Editing a minibinder against an archaeal nascent polypeptide-associated complex protein

The starting design is an 85-residue minibinder that pairs two of its strands with strands of its target, the nascent polypeptide-associated complex protein of Ignisphaera aggregans. All structures and binding effects here are computed predictions, not experimental measurements.

Target sequence: MLPINPRELQKQLKQLKRMGVKIESIENVERVSIEMKDKILVLNEPEVIVFEMGNQKIFYVTSQDIHEEAKTQEIVSKPSEKIEVGIKDEDVSFIAEYAGVSMDEAREALIEAQGDIARAIELIQQRRRTSE

Starting design: SPKRRRATVIIIIDDDGNVTIYISGEGFKERLSASSGVSAENTELVRIIIHFKDGRKITIYMILVYDDDDDDGVPYFGPARIEEN

The predicted pose of the binder on its target:
Amino acid sequence: MLPINPRELQKQLKQLKRMGVKIESIENVERVSIEMKDKILVLNEPEVIVFEMGNQKIFYVTSQDIHEEAKTQEIVSKPSEKIEVGIKDEDVSFIAEYAGVSMDEAREALIEAQGDIARAIELIQQRRRTSE
Amino acid sequence: SPKRRRATVIIIIDDDGNVTIYISGEGFKERLSASSGVSAENTELVRIIIHFKDGRKITIYMILVYDDDDDDGVPYFGPARIEEN
Repeated sequence: MLPINPRELQKQLKQLKRMGVKIESIENVERVSIEMKDKILVLNEPEVIVFEMGNQKIFYVTSQDIHEEAKTQEIVSKPSEKIEVGIKDEDVSFIAEYAGVSMDEAREALIEAQGDIARAIELIQQRRRTSE
Repeated sequence: SPKRRRATVIIIIDDDGNVTIYISGEGFKERLSASSGVSAENTELVRIIIHFKDGRKITIYMILVYDDDDDDGVPYFGPARIEEN
């Protein structure tokens, strides 16, 4: 199960396209952002293509306008979406595994973060720093 | 000089929810992957947001795990979560 080289994957995608494999375009995408610890990669006006290969779903995102943004202040604590009190067990399990805490701790953090997984993880990490 | 460059991002999601992300562009190459079973000490949270023109968004959370014994510095996987809206 070795990782696929991106250049080789691009060749395979082009050949599959020629062979008439069903390829779905996701329309009306304004941008895709990838937030990492130290930077944000922003792909503007990307072409997004989805197809299935065996048991995998593959999203192919291309853009002719990518740039990097430096993170100066974390904004994840202010999500603008509708925050519901419905906490899903999958989210709690995800946080517990990531942060190395109990399910109860993860649930409490997720509730405090109003359902925002990234904020919940930050809260847990801040508590661990303070207890040092 | 402008810092904008062309790039390709390939996201692979399997039936078990494992996510692999390849990022390739002018002047950089990165490979990111995620699945289950991680420790917090050598991990990084990555958030991928697809913004639609009508205001919808799809958010993919994945956890990168760095292995100190990994010679190429590519992190191995942790669990991934996909959120819509």

The binder's first strand forms backbone hydrogen bonds along target Lys57 to Ser63, and its fourth strand does so along target Glu30 to Glu35. Binder Leu45, Tyr61, Ile63 and Arg81 meet a helical patch around target Phe94. Each step edits the parent sequence, the best binder so far.

1. I10A+N85Q. First-strand Ile10 rests against target Pro6, Leu9 and Tyr60, while terminal Asn85 has no lasting contact. Computed binding is about level, and the parent sequence stays. Ala10 only grazes the target, suggesting that the larger side chain is dispensable here.

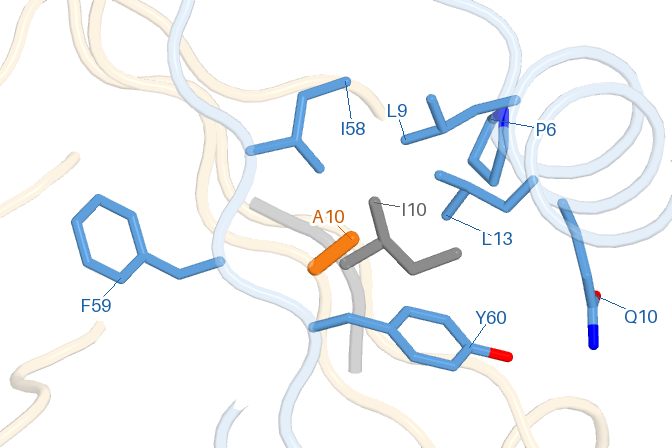
I10A near target Pro6, Leu9 and Tyr60, with the old side chain gray, the new one orange and target residues blue. Dashes in these pictures mark polar contacts in a single prediction; the text counts only contacts that most of the models share.

2. R6K+I49V. Loop residue Arg6 lies against target Gln64, and fourth-strand Ile49 shares a backbone hydrogen bond with target Ser33. The pair is computed to be neutral and is not kept. Both contacts persist, as is reasonable for such similar side chains.

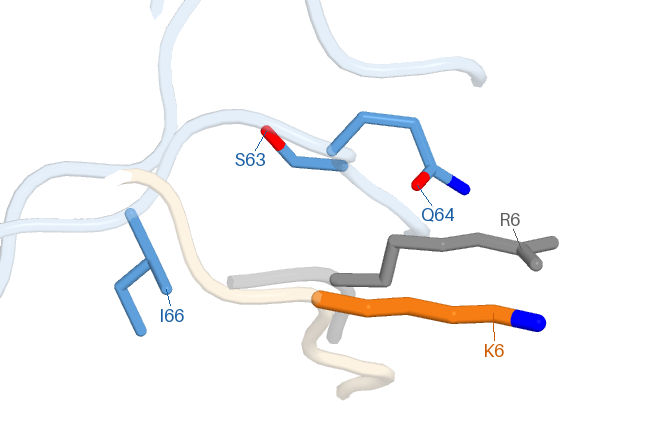
R6K beside target Ser63, Gln64 and Ile66.

3. V9I. First-strand Val9 touches target Ile34 and Leu43 and bonds to the backbone of target Val61. Computed binding hardly moves, so valine stays. Isoleucine keeps the same partners, and its extra carbon apparently adds little.

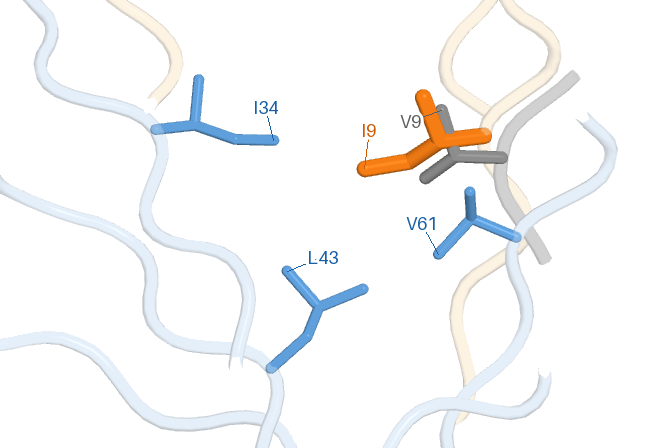
V9I among target Ile34, Leu43 and Val61.

4. Y22F+P79A. Second-strand Tyr22 covers target Pro3, Ile4 and Pro6, while loop residue Pro79 brushes target Phe94 and Glu97. The computed effect is negligible, and neither edit is retained. Phe22 still meets Ile4 and Pro6, so the tyrosine hydroxyl seems unnecessary.

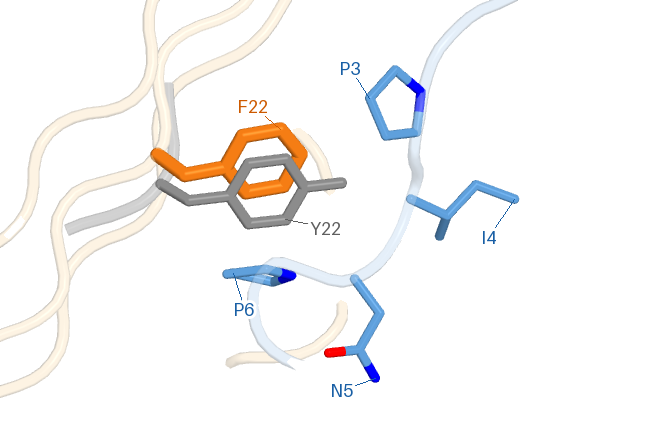
Y22F alongside target Pro3, Ile4 and Pro6.

5. L45I+I48V. Loop residue Leu45 contacts target Phe94 and Tyr98, and fourth-strand Ile48 contacts target Ile34. With computed binding about the same, the parent sequence stands. Ile45 loses Phe94 and a hydrogen bond to Tyr98, but still touches that ring, and Val48 still reaches Ile34. This remaining hydrophobic contact may suffice.

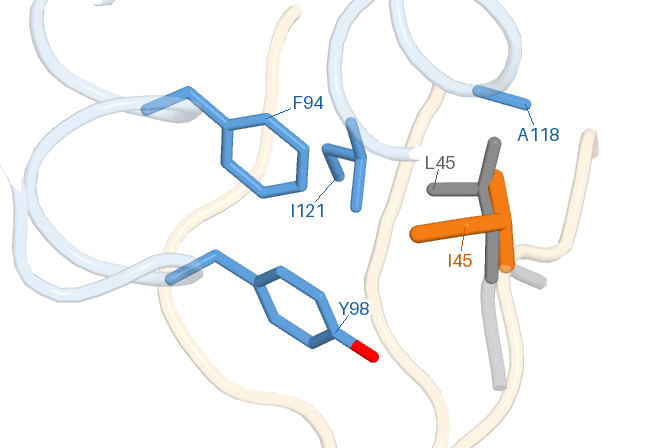
L45I near target Phe94, Tyr98 and Ile121.

6. R47L+F52G. In the fourth strand, Arg47 forms a salt bridge with target Glu35, and Phe52 sits against target Ile26 and Val29. The pair is computed to be neutral and is dropped. The bridge and ring contacts disappear, but Leu47 keeps its backbone bond to Glu35. New contacts, including binder Ile50 against target Phe59, may compensate.

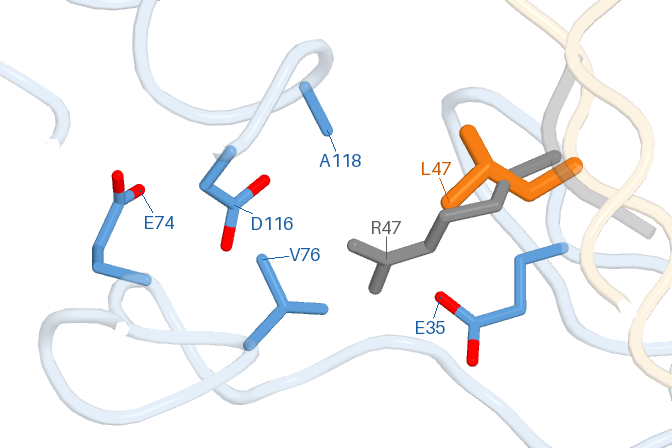
R47L with target Glu35 and Asp116.

7. L45E+P79K. Leu45 leans on target Phe94 and Tyr98, and Pro79 skims target Phe94 and Glu97. Computed binding is little changed, leaving the parent sequence in place. Charged Glu45 leaves the aromatic rings and grazes target Glu35 to Lys37, while Lys79 stays peripheral. Leucine's contact with those rings appears expendable in this design.

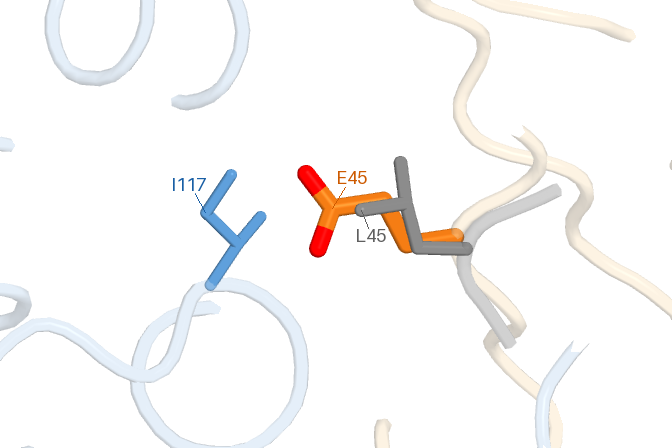
L45E near target Ile117, with the old binder overlaid on the new pose.

8. L64P. Leu64 lies in a loop and has no consistent target partner. The edit is computed to be strongly favorable and enters the parent sequence. Pro64 only brushes target Tyr98, Ile121 and Gln125, but contacts shift elsewhere: binder Ile21 now meets target Ile34, binder Leu32 meets target Met36, and binder Arg5 gains a backbone bond to target Asp65. Proline restricts the backbone, so it may favor a loop shape that seats the whole binder better.

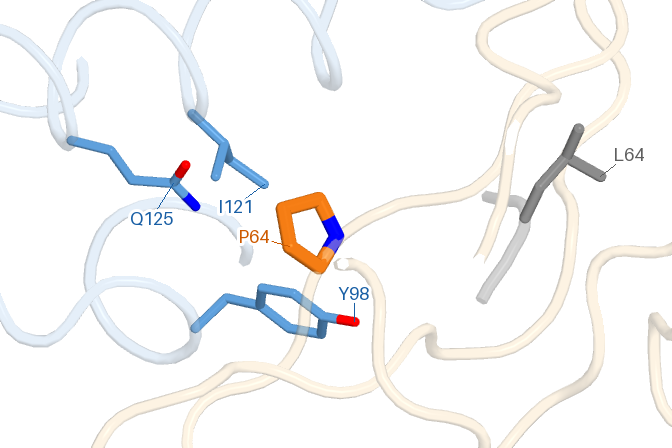
L64P near target Tyr98, Ile121 and Gln125, with the old binder overlaid on the new pose.

9. I49D+F52M. Ile49 pairs with the backbone of target Ser33, and Phe52 touches target Ile26 and Val29. Computed binding goes up, and both edits are carried forward. Asp49 keeps the backbone bond, while the more flexible Met52 retains Ile26 alone. These contacts do not explain the gain, and neither edit can be credited separately.

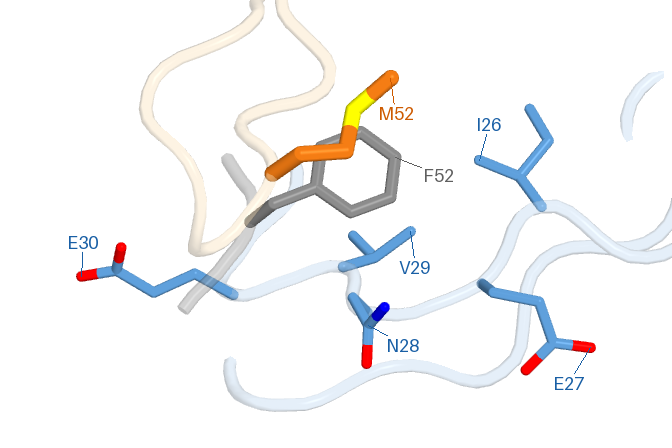
F52M beside target Ile26, Asn28 and Val29.

10. R81K. Sixth-strand Arg81 lies against target Phe94. Computed binding holds steady, and arginine stays. Lysine keeps the charge but finds no stable partner, which suggests that this contact contributes little.

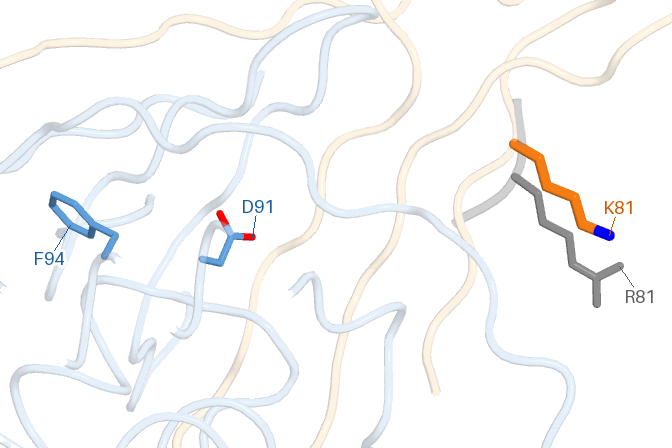
R81K near target Asp91 and Phe94.

11. V38E+H51E. Loop residue Val38 has no regular contact, while fourth-strand His51 bonds to the backbone of target Glu30 and Arg31 and rests against the latter. The computed result is neutral, so neither edit is adopted. Glu38 remains unengaged, and Glu51 keeps histidine's contacts while adding a salt bridge to Arg31. The cost of stripping water from the charges may offset their attraction.

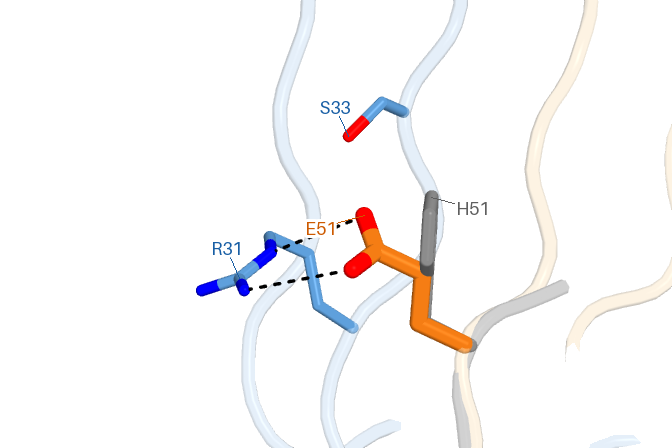
H51E with target Arg31 and Ser33.

12. F28Y. Third-strand Phe28 touches target Ile66. There is no clear change in computed binding, and phenylalanine remains. Tyr28 instead meets target Leu41 and hydrogen-bonds to target Glu68, apparently an even trade.

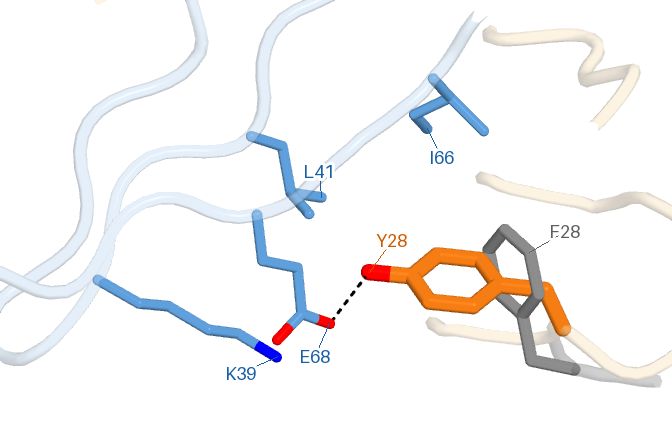
F28Y among target Leu41, Ile66 and Glu68.

13. L45E+V74I. In the current parent sequence, Leu45 only skims target Ile34 and Glu35, and loop residue Val74 has no persistent contact. Computed binding goes down sharply, and the pair is rejected. Neither new residue engages the target, while binder Glu41, Glu44 and Val46 lose backbone hydrogen bonds to target Lys37 or Glu35. The charge tolerated in step 7 may disturb a loop that now sits differently, although V74I could also contribute.

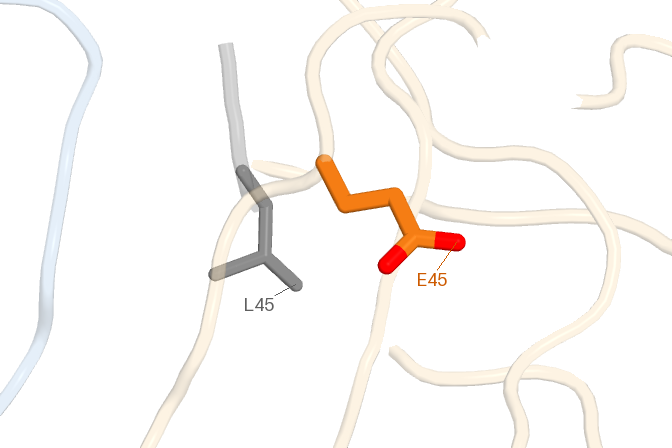
L45E with the old binder overlaid on the new pose and no target residue near enough to draw.

14. H51V+Y66H. His51 pairs with target Glu30 and Arg31, and loop residue Tyr66 lightly touches target Gln125 and Arg129. The combination is computed to be unfavorable and is discarded. Val51 preserves histidine's contacts, whereas His66 has no steady partner. Losing either polarity beside Arg31 or the tyrosine's light touch might matter, but the contacts leave the cause open.

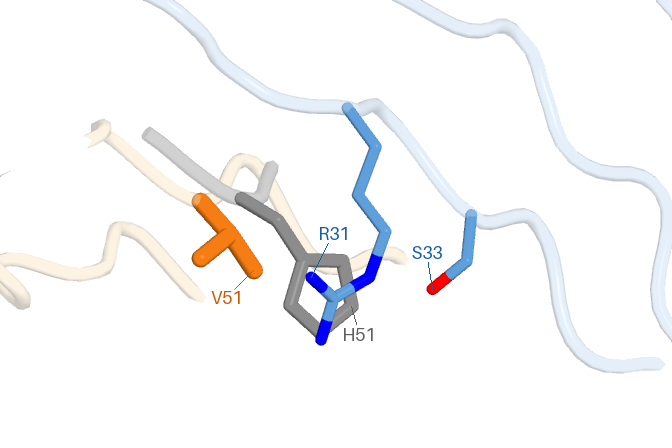
H51V with target Arg31 and Ser33.

15. I60A. Fifth-strand Ile60 presses against target Phe59. The edit is computed to be strongly unfavorable, so isoleucine stays. The variant cannot be placed reliably on the target, leaving its contacts unknown. Alanine may leave a hydrophobic cavity beside Phe59 or undermine the binder's own fold.

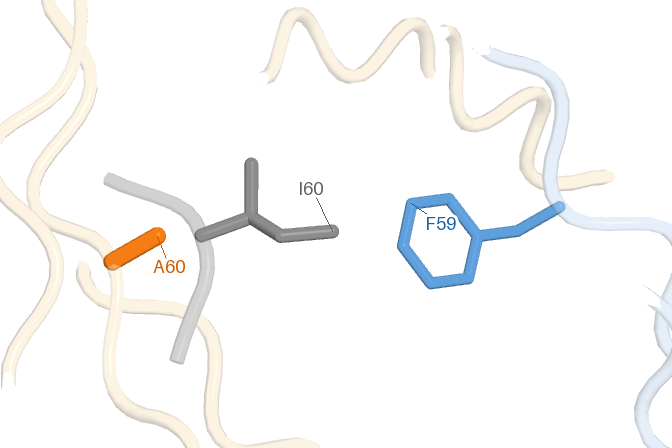
I60A beside target Phe59, with the variant overlaid on the earlier design's pose.

16. R31T. The binder's third-strand Arg31 makes no sustained target contact. Computed binding is essentially unchanged, and the edit is not kept. Thr31 also lacks a partner, which probably explains the tolerance.

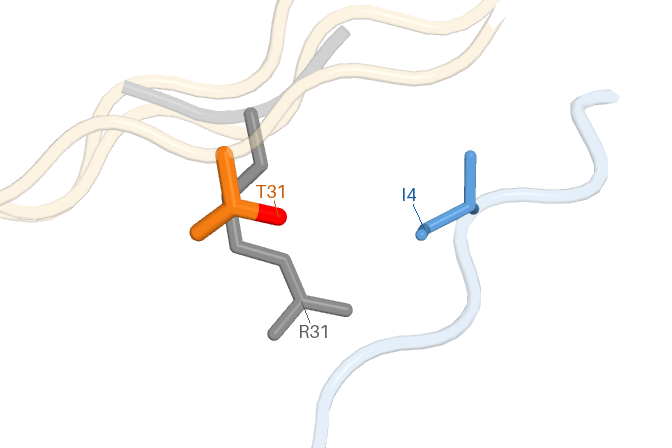
R31T near target Ile4.

The best design carries I49D+F52M+L64P. Its computed binding is far better than that of the starting design, and its interface is predicted with confidence.

Final design: SPKRRRATVIIIIDDDGNVTIYISGEGFKERLSASSGVSAENTELVRIDIHMKDGRKITIYMIPVYDDDDDDGVPYFGPARIEEN

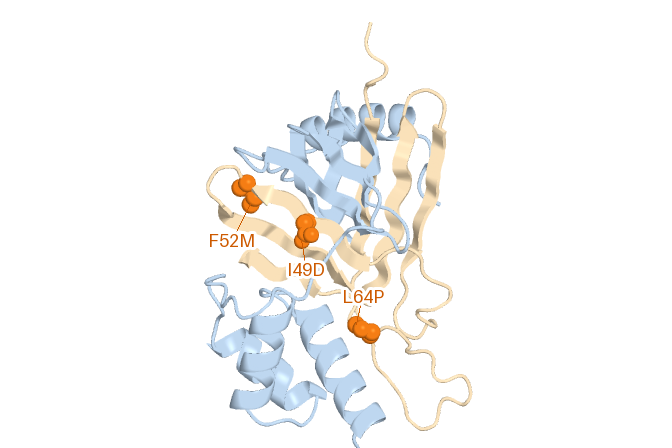
The final complex, with the target pale blue, the binder pale orange and the side chains of I49D+F52M+L64P as orange spheres.

The predictions favor a binder that pairs its backbone with both target strands and fills the adjoining surface with hydrophobic side chains. Binder positions 7 to 13 and 46 to 53 carry most of the pairing. Binder Ile11, Ile13, Ile50 and Ile60 surround target Phe59, while binder Val9, Ile21 and Ile48 cover target Ile34. Valine and isoleucine both serve at positions 9 and 48, but position 60 appears to need more bulk than alanine offers.

The predictions also favor proline at binder position 64, and aspartate at 49 together with methionine at 52. Position 51 accepts histidine or glutamate, though an added salt bridge there, like an added hydrogen bond at 28, brings no evident computed gain. The changes to avoid are I60A, the pair H51V+Y66H, and L45E+V74I where the binder's loop lies along target Glu35 to Lys37.